The site on this lipocalin family protein from Tenacibaculum amylolyticum posed a problem of mixed chemistry. Its strands and loops carried many acidic side chains, which are costly to strip of water, among leucines, isoleucines and tyrosines, which favor burial. A binder had to accommodate both on one surface.

The target sequence was: MMRNIKVVGIILLVQLCFSACSKNLEENEIQDQDPIIGTWHLFSEEGIELTLCEQKGTVTYGEDSIYTLNLYQLVDGECISDGEIDLGTWSNKGNGEYEIKTKVLDIESTSIQKIIFSDDFNSFTAEEENGYTYVVKRK

The starting design was a helical minibinder of 87 residues: NELKEFLSTPEGRRAFGEETKPVVDALVKRAKAAKADKGKPEEAKKVKKEVLEILTEILRGLKEAGFPANSSVVRKTLFAILQVKSL

A model of the two together, with the target as the first chain:
Amino acid sequence: MMRNIKVVGIILLVQLCFSACSKNLEENEIQDQDPIIGTWHLFSEEGIELTLCEQKGTVTYGEDSIYTLNLYQLVDGECISDGEIDLGTWSNKGNGEYEIKTKVLDIESTSIQKIIFSDDFNSFTAEEENGYTYVVKRK
Amino acid sequence: NELKEFLSTPEGRRAFGEETKPVVDALVKRAKAAKADKGKPEEAKKVKKEVLEILTEILRGLKEAGFPANSSVVRKTLFAILQVKSL
Repeated sequence: MMRNIKVVGIILLVQLCFSACSKNLEENEIQDQDPIIGTWHLFSEEGIELTLCEQKGTVTYGEDSIYTLNLYQLVDGECISDGEIDLGTWSNKGNGEYEIKTKVLDIESTSIQKIIFSDDFNSFTAEEENGYTYVVKRK
Repeated sequence: NELKEFLSTPEGRRAFGEETKPVVDALVKRAKAAKADKGKPEEAKKVKKEVLEILTEILRGLKEAGFPANSSVVRKTLFAILQVKSL
């Protein structure tokens, strides 16, 4: 009688603790941090590695939902930054889909990209609706 | 349509991007040449505005065709716009 009551009590306590811990941990990790946040350098497009100068270019996904580019080009053999461009906003639509809304010189556009992160979240592959693909790496 | 079908492959998208880049370069050169002609400042302003309008239309077309903002052809077009605006 007493042994069965103690065993049932221990099982219930472990289940409650396990459930509360797992739920809180998963919920906090999901809500508090999008893995896309940060600065990513360009790496490849359509399966072909970019030049070293092009790879100095970056895309930034800000915590404030701002989508920014920092671009580089060769000028007379030198790789020179042409400055930072705040192009618009990003949002996570779930299921690996990210919405990018841009406004440049009165041009507004919205695209949905399917994004697959590497296992360590230090790179991702993105695919546009037309099948265009690119890879970036965390800077 | 035929453009969408052409752009449905990586080869088509790459060819389109590579053909667009020299057009962008020529537009920048046109605006720079007009700026360098010190005797015609009002014509230089007109050419600058015209080139920016055309580069903007190119950028719109690239985005509608599904090229992301960080693609090489879009980056080249953005560079060109920034360069011409600074003239």

All structures and changes in binding came from computation, and none from experiment. Each mutant was made from the best design so far, called the reference, and compared with it. Mutations were always in the binder.

The first mutant combined R to S at position 13 with L to F at position 82. In helix 2, R13 had formed a salt bridge with target E46, hydrogen bonded to the backbone of N130 and G131, and rested on Y132. In helix 4, L82 had touched target I85. In silico, the pair left affinity about the same, and the starting design remained the reference. S13 only grazed target N130, while F82 met target D82. A new salt bridge from binder R75 to target E45 may have helped offset the losses.

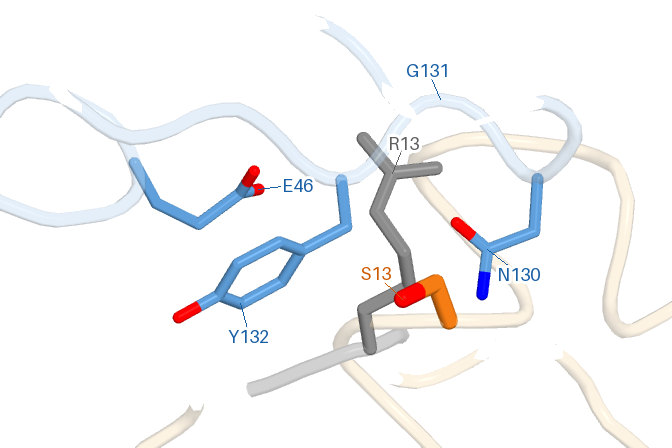
R to S at position 13, with the old side chain gray, the new one orange, and target E46, N130, G131 and Y132 blue. In every panel, a dashed line is a polar contact in that particular model; the discussion ignores those that don't recur across predictions.

Next came R to N at position 75 and L to K at position 78, both in helix 4. R75 had lain against target L42 and L71 and paired with E54, while L78 had touched target I85. The predicted call was enhanced binding, and both mutations entered the reference. N75 hydrogen bonded to the backbone of target Y72. K78 formed salt bridges with target D82 and D86 and leaned on V104 and L105. Lysine plausibly suited this patch by offering a hydrocarbon stem with a charged tip, although neither mutation was tested alone.

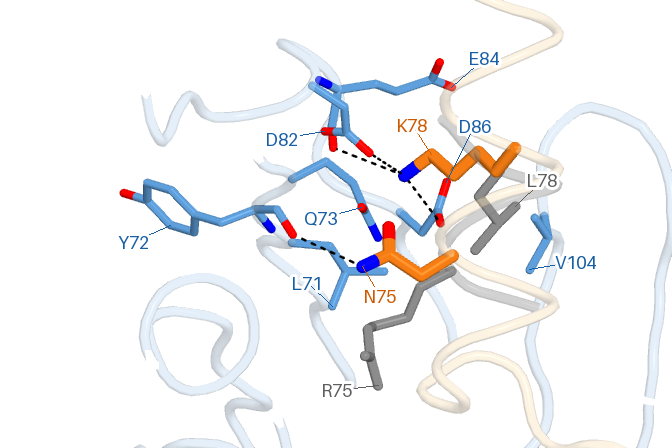
R to N at position 75 and L to K at position 78, near target L71, Y72, D82, D86 and V104.

R to L at position 14 was paired with F to M at position 79. R14 had skimmed target E46 and I48, and F79 had covered target Q73, I80 and D82. Predicted binding was preserved, and the reference stood. L14 settled against target E46 and I48, and M79 reached target Q73, V75 and D82, suggesting that a flexible nonpolar chain could stand in for the ring.

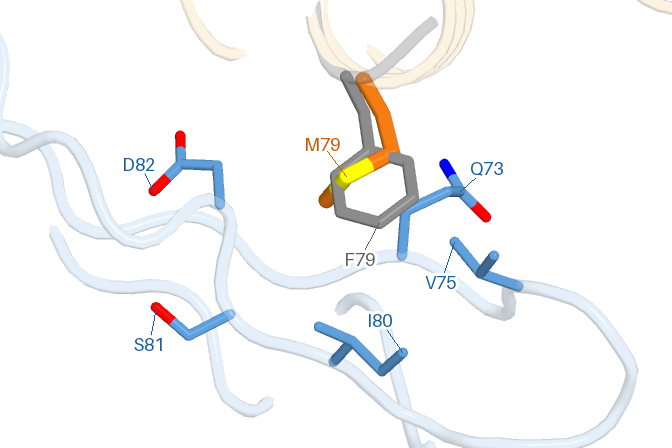
F to M at position 79, beside target Q73, V75, I80 and D82.

Another mutant carried R to K at position 13, N to R at position 75 and K to R at position 76. R13 had bonded to target E46, N130 and G131, N75 had bonded to target Y72, and K76 had brushed target Q73. In silico, the set lowered affinity. R75 formed salt bridges with target E45 and E54, but K13 found no lasting partner. Lysine probably could not reproduce the spread of hydrogen bonds that arginine offered.

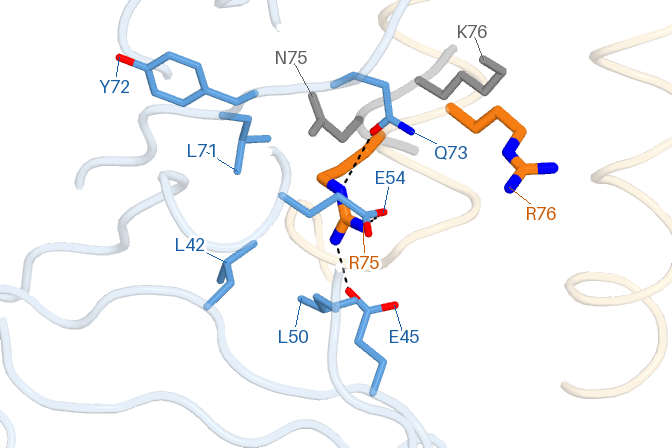
N to R at position 75 and K to R at position 76, near target E45, E54, L71 and Q73.

S to T at position 71 came with N to L at position 75 and L to F at position 82. S71 and L82 had made only glancing contacts, whereas N75 had bonded to the backbone of target Y72. The prediction was reduced binding. T71 and F82 both sat closer to the target, and L75 still touched target L71, but its side chain could not hydrogen bond. That loss may have outweighed the added packing.

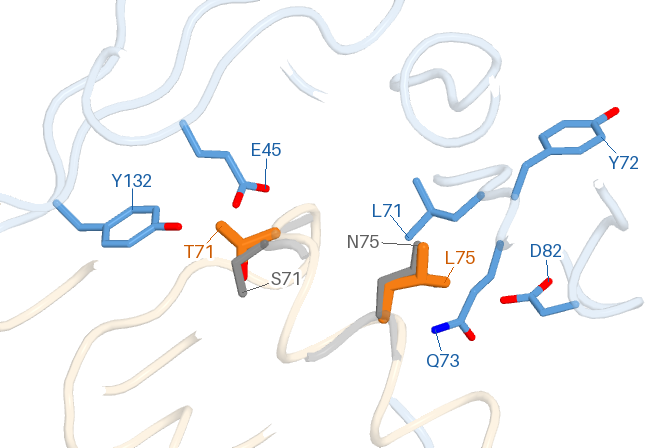
S to T at position 71 and N to L at position 75, with target E45, L71, Y72 and Y132.

T to M at position 56 accompanied F to L at position 79. T56, in helix 3, had just reached target I107, and F79 had lain over target Q73, I80 and D82. Modelled binding was essentially unchanged, so neither was kept. M56 pressed against target I107, and L79 touched the same residues as methionine had, again suggesting some latitude among nonpolar side chains there.

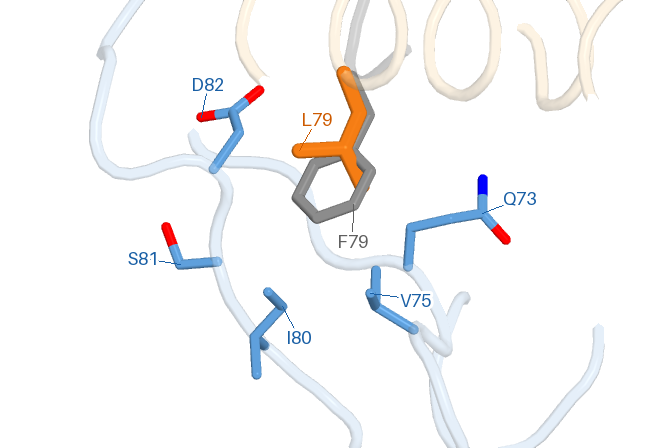
F to L at position 79, against target Q73, V75, I80 and D82.

The next pair was N to T at position 70 and N to S at position 75. N70, in the loop before helix 4, had touched target L42 and Y134, and N75 had engaged target L71 and Y72. In silico, affinity held about level, and the reference stayed. T70 retained target L42, while S75 hydrogen bonded to target Q73. One small polar residue apparently substituted for another by finding a different partner.

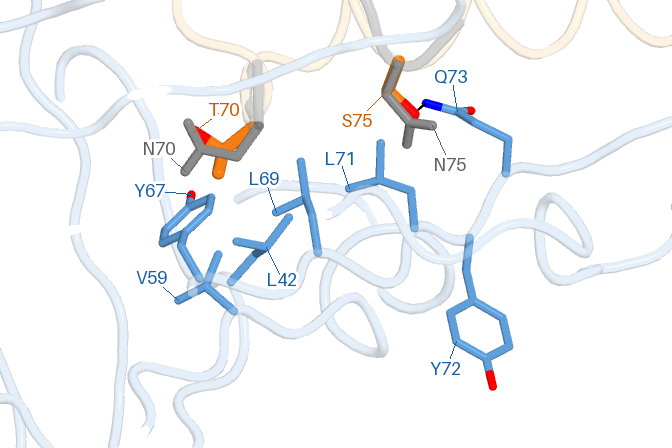
N to T at position 70 and N to S at position 75, near target L42, L71, Y72 and Q73.

K to N at position 63, P to H at position 68 and F to R at position 79 were made together. K63 had contacted target I107 and S109, the loop residue P68 target E128 and Y132, and F79 the patch around target I80. The predicted call was greatly reduced binding. H68 hydrogen bonded to target Q113 and R79 to the backbone of target S81, yet binder F67 left target Y132. Losing proline may have unsettled the loop, though its share of the damage was unresolved.

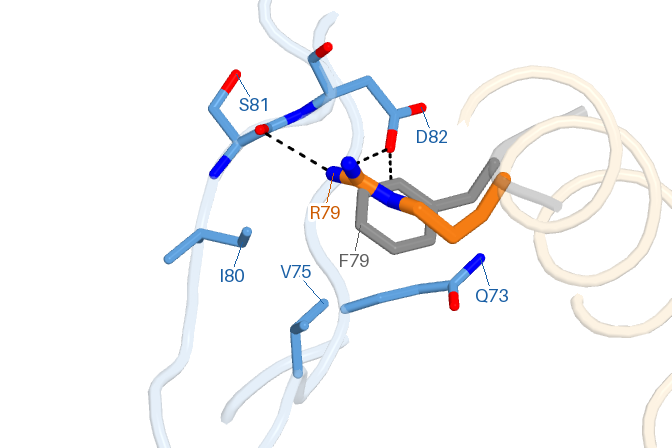
F to R at position 79, beside target Q73, I80, S81 and D82.

A further mutant joined A to D at position 65, F to V at position 67 and K to R at position 78. A65 had grazed target N130, F67 had rested on target Y132, and K78 had bridged target D82 and D86. Computed binding was severely impaired. R78 kept those salt bridges but left target V104 and L105, V67 made no stable contact, and binder R13 lost its polar bonds. A smaller residue at 67, or an added carboxylate near an acidic surface, could have disturbed that region.

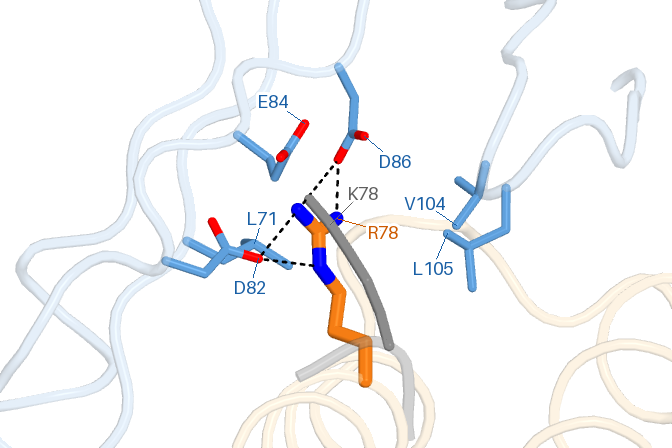
K to R at position 78, among target L71, D82, D86, V104 and L105.

L to Y at position 59 was combined with L to Q at position 82. L59 had sat against target L105 and I107, and L82 had skimmed target D82, E84 and L105. In silico, affinity was little altered, and the pair was not retained. Y59 extended to target V104 and Q82 hydrogen bonded to target E84, gains perhaps cancelled by lost packing at target S109 and T102.

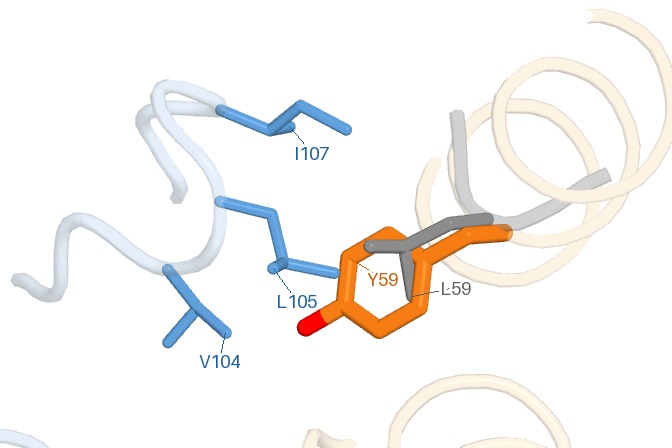
L to Y at position 59, against target V104, L105 and I107.

Then came S to R at position 8, P to T at position 68 and F to R at position 79. S8 had brushed target N130, P68 had touched target E128 and Y132, and F79 had covered target Q73, I80 and D82. The prediction was much weaker binding. R8 stayed peripheral, T68 added target Y134, and R79 traded target I80 for the backbone of S81. Loss of loop rigidity or partial burial of a charge might have been responsible, but positions 68 and 79 had again changed together.

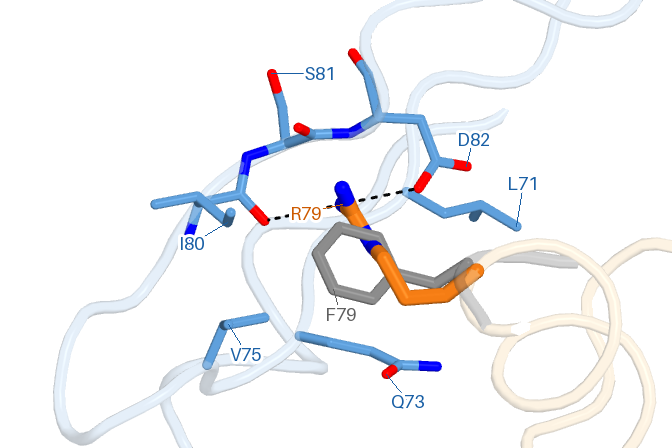
F to R at position 79, with target L71, Q73, I80, S81 and D82.

R to A at position 13 came with L to I at position 59 and R to Y at position 60. R13 had held target E46, N130 and G131, while L59 and R60 had both met target I107. Predicted binding was impaired. I59 and Y60 stayed on target I107, but I59 lost target L105 and A13 scarcely reached target N130. Unlike in the earlier serine mutant, the loss of arginine seemed to go uncompensated.

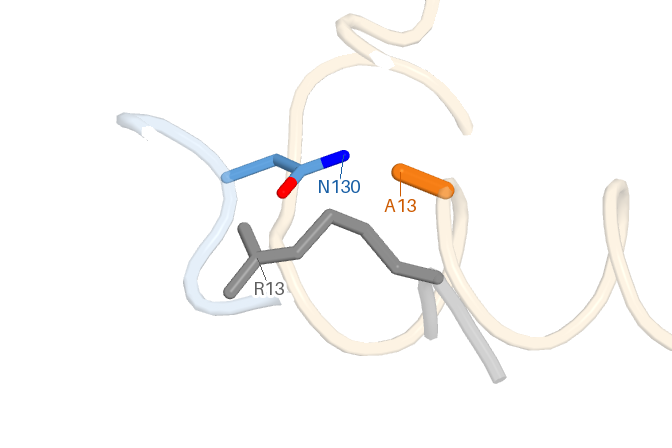
R to A at position 13 near target N130, with the old binder overlaid on the new pose.

P to A at position 68 was tried with L to W at position 82. P68 had lain on target E128 and Y132, and L82 had been at the fringe of the interface. In silico, the pair lowered affinity. The A68 backbone hydrogen bonded to target E128, and W82 covered target I80 and D82. These contacts did not explain the decline, though a more flexible loop was one possibility.

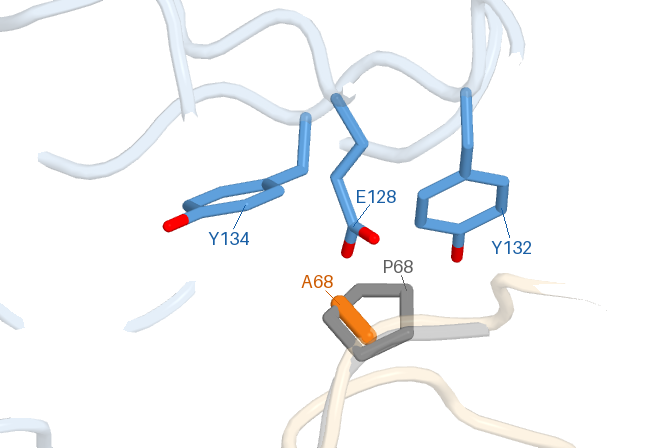
P to A at position 68 near target E128, Y132 and Y134, with the old binder overlaid on the new pose.

Another set comprised L to F at position 59, F to M at position 67 and F to W at position 79. L59 had touched target L105 and I107, F67 target Y132, and F79 target Q73, I80 and D82. The predicted call was reduced binding. F59 and W79 spread over more of the target, and M67 still met target Y132, so the contacts gave no clear cause. An aromatic ring at 67 may have matched the tyrosine better.

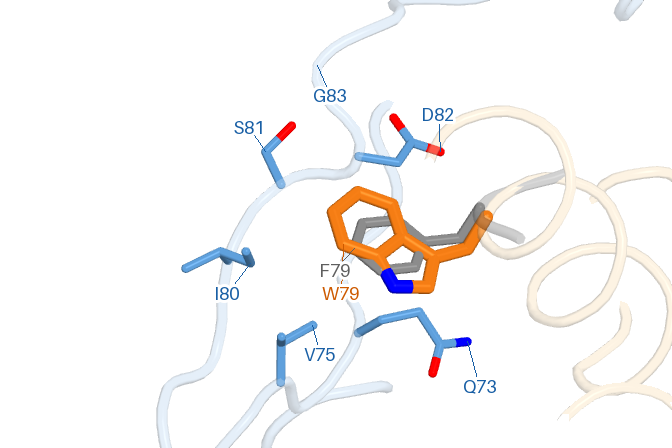
F to W at position 79, over target Q73, V75, I80, S81 and D82.

P to I at position 10, P to A at position 22 and A to L at position 65 followed. P10 had grazed target E46, P22 had made no lasting contact, and A65 had brushed target N130. Modelled binding was improved, and all three passed into the reference. I10 packed against target E46, as did binder R14, and the L65 backbone hydrogen bonded to target N130. A22 stayed off the interface. Replacing prolines may also have steadied helix 2, but no single mutation could be credited.

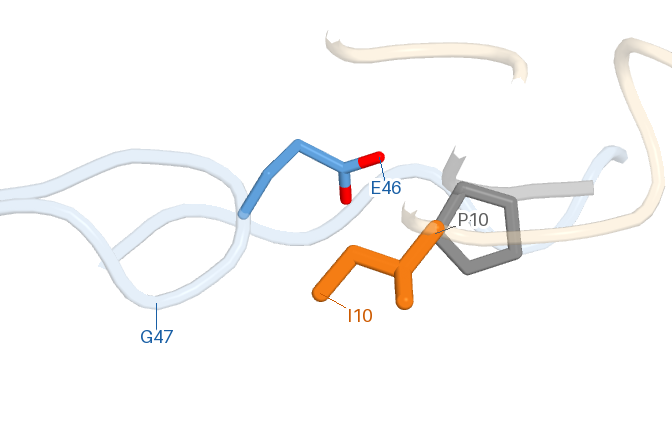
P to I at position 10, beside target E46 and G47.

R to T at position 13 was joined by P to W at position 68 and N to K at position 70. R13 had bonded to target E46, N130 and G131, P68 had touched target E128, Y132 and Y134, and N70 target L42 and Y134. In silico, affinity fell sharply. K70 kept the same partners, but T13 disengaged, W68 shifted toward target Y67 and I100, and binder F67 left target Y132. The bulky indole probably displaced the loop despite its broad contacts.

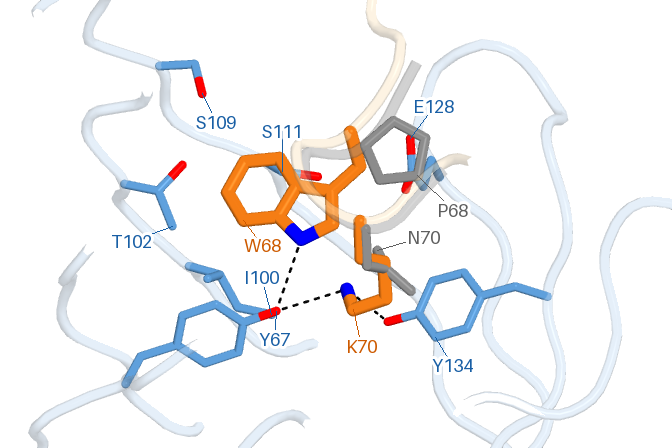
P to W at position 68 and N to K at position 70, near target Y67, I100, T102, E128 and Y134.

R to Q at position 13 was paired with Q to F at position 83. R13 had supplied a salt bridge to target E46 alongside its backbone bonds, and Q83 had touched target V75. The prediction was a large loss of binding. Q13 still bonded to target N130 but lost the salt bridge and the bond to G131, while F83 found no stable partner. The missing charge likely contributed, although the change at 83 may have mattered too.

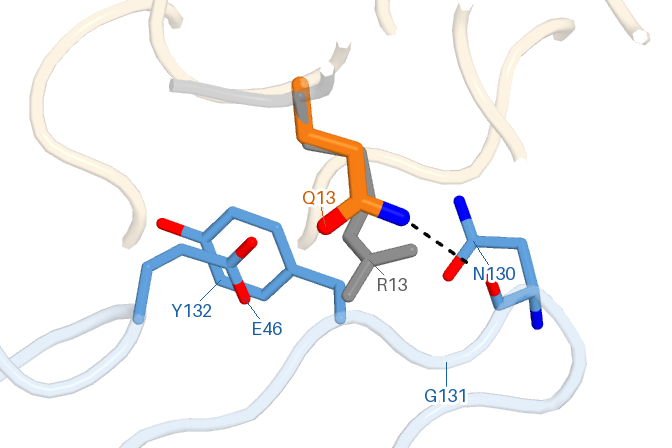
R to Q at position 13, with target E46, N130, G131 and Y132.

R to S at position 14 accompanied I to M at position 81. In this reference, R14 had hydrogen bonded to the backbone of target E46 and lain against I48, and I81 had touched target L105. Computed binding was impaired. M81 kept that contact, but S14 fell away, and binder K32 lost its salt bridge to target D76. Since leucine had been tolerated at 14 earlier, reach may have mattered more than charge.

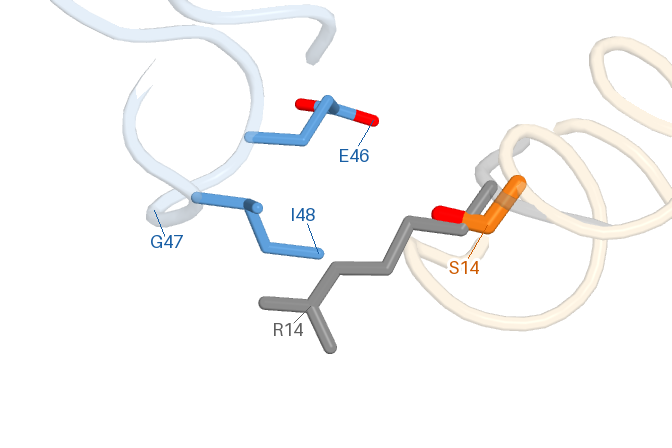
R to S at position 14, beside target E46, G47 and I48.

G to L at position 66, P to R at position 68 and S to R at position 71 all lay in the binder's loop. G66 had skimmed target E128 and N130, while P68 and S71 had both rested on target Y132. In silico, affinity dropped steeply, but the binder could not be placed reliably, so its new contacts were unknown. Larger side chains may have been incompatible with a turn shaped by glycine and proline.

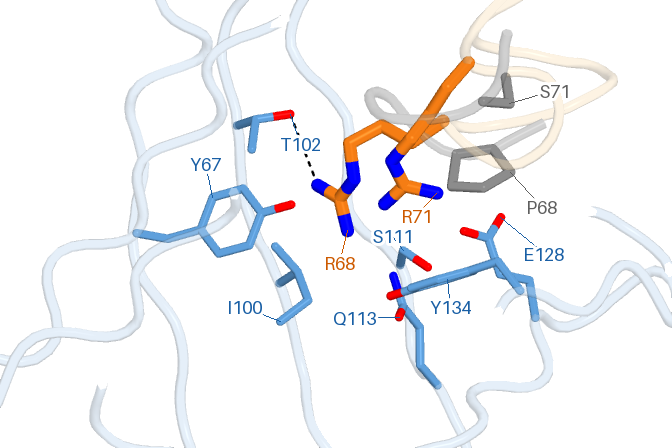
P to R at position 68 and S to R at position 71, with target Y67, Q113, E128 and Y134.

The best design overall therefore carried P to I at position 10, P to A at position 22, A to L at position 65, R to N at position 75 and L to K at position 78. It was predicted to bind far better than the start, and its interface was modelled with confidence.

Its sequence was: NELKEFLSTIEGRRAFGEETKAVVDALVKRAKAAKADKGKPEEAKKVKKEVLEILTEILRGLKELGFPANSSVVNKTKFAILQVKSL

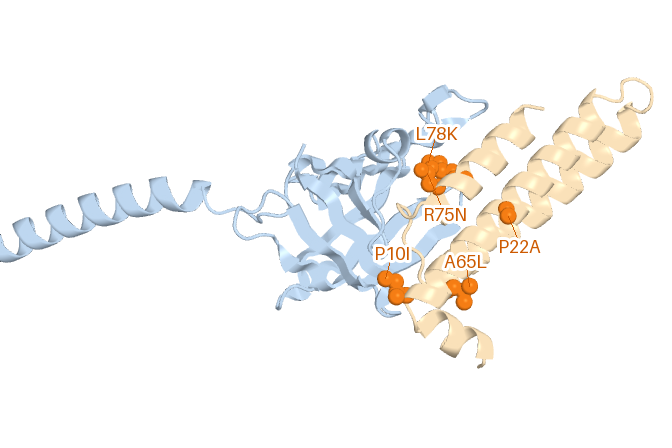
The whole final complex, with the target pale blue, the binder pale orange and side chains that differed from the start as orange spheres.

The predictions favored an interface carried by binder helix 2, helix 4 and the loop before it. In helix 2, they favored arginine at 13, joining target E46 to the backbone of N130 and G131, with a long side chain at 14. Isoleucine at 10, alanine at 22 and, in helix 3, leucine at 65 were favored as a group. In the loop, they favored phenylalanine at 67 and proline at 68 against target Y132. In helix 4, they favored a small hydrogen bonding residue at 75, lysine at 78 spanning target D82, D86 and their nonpolar neighbors, and phenylalanine, leucine or methionine at 79.

Because mutations always came in groups, the things to avoid were inferences. Every mutant that replaced binder F67 or P68 was predicted to bind worse, as were all but one that replaced R13 and all that put arginine or tryptophan at 79. Extra bulk at 56, 59 or 82 brought no evident gain. The predictions favored a preserved loop and well placed polar groups over simply covering more of the target.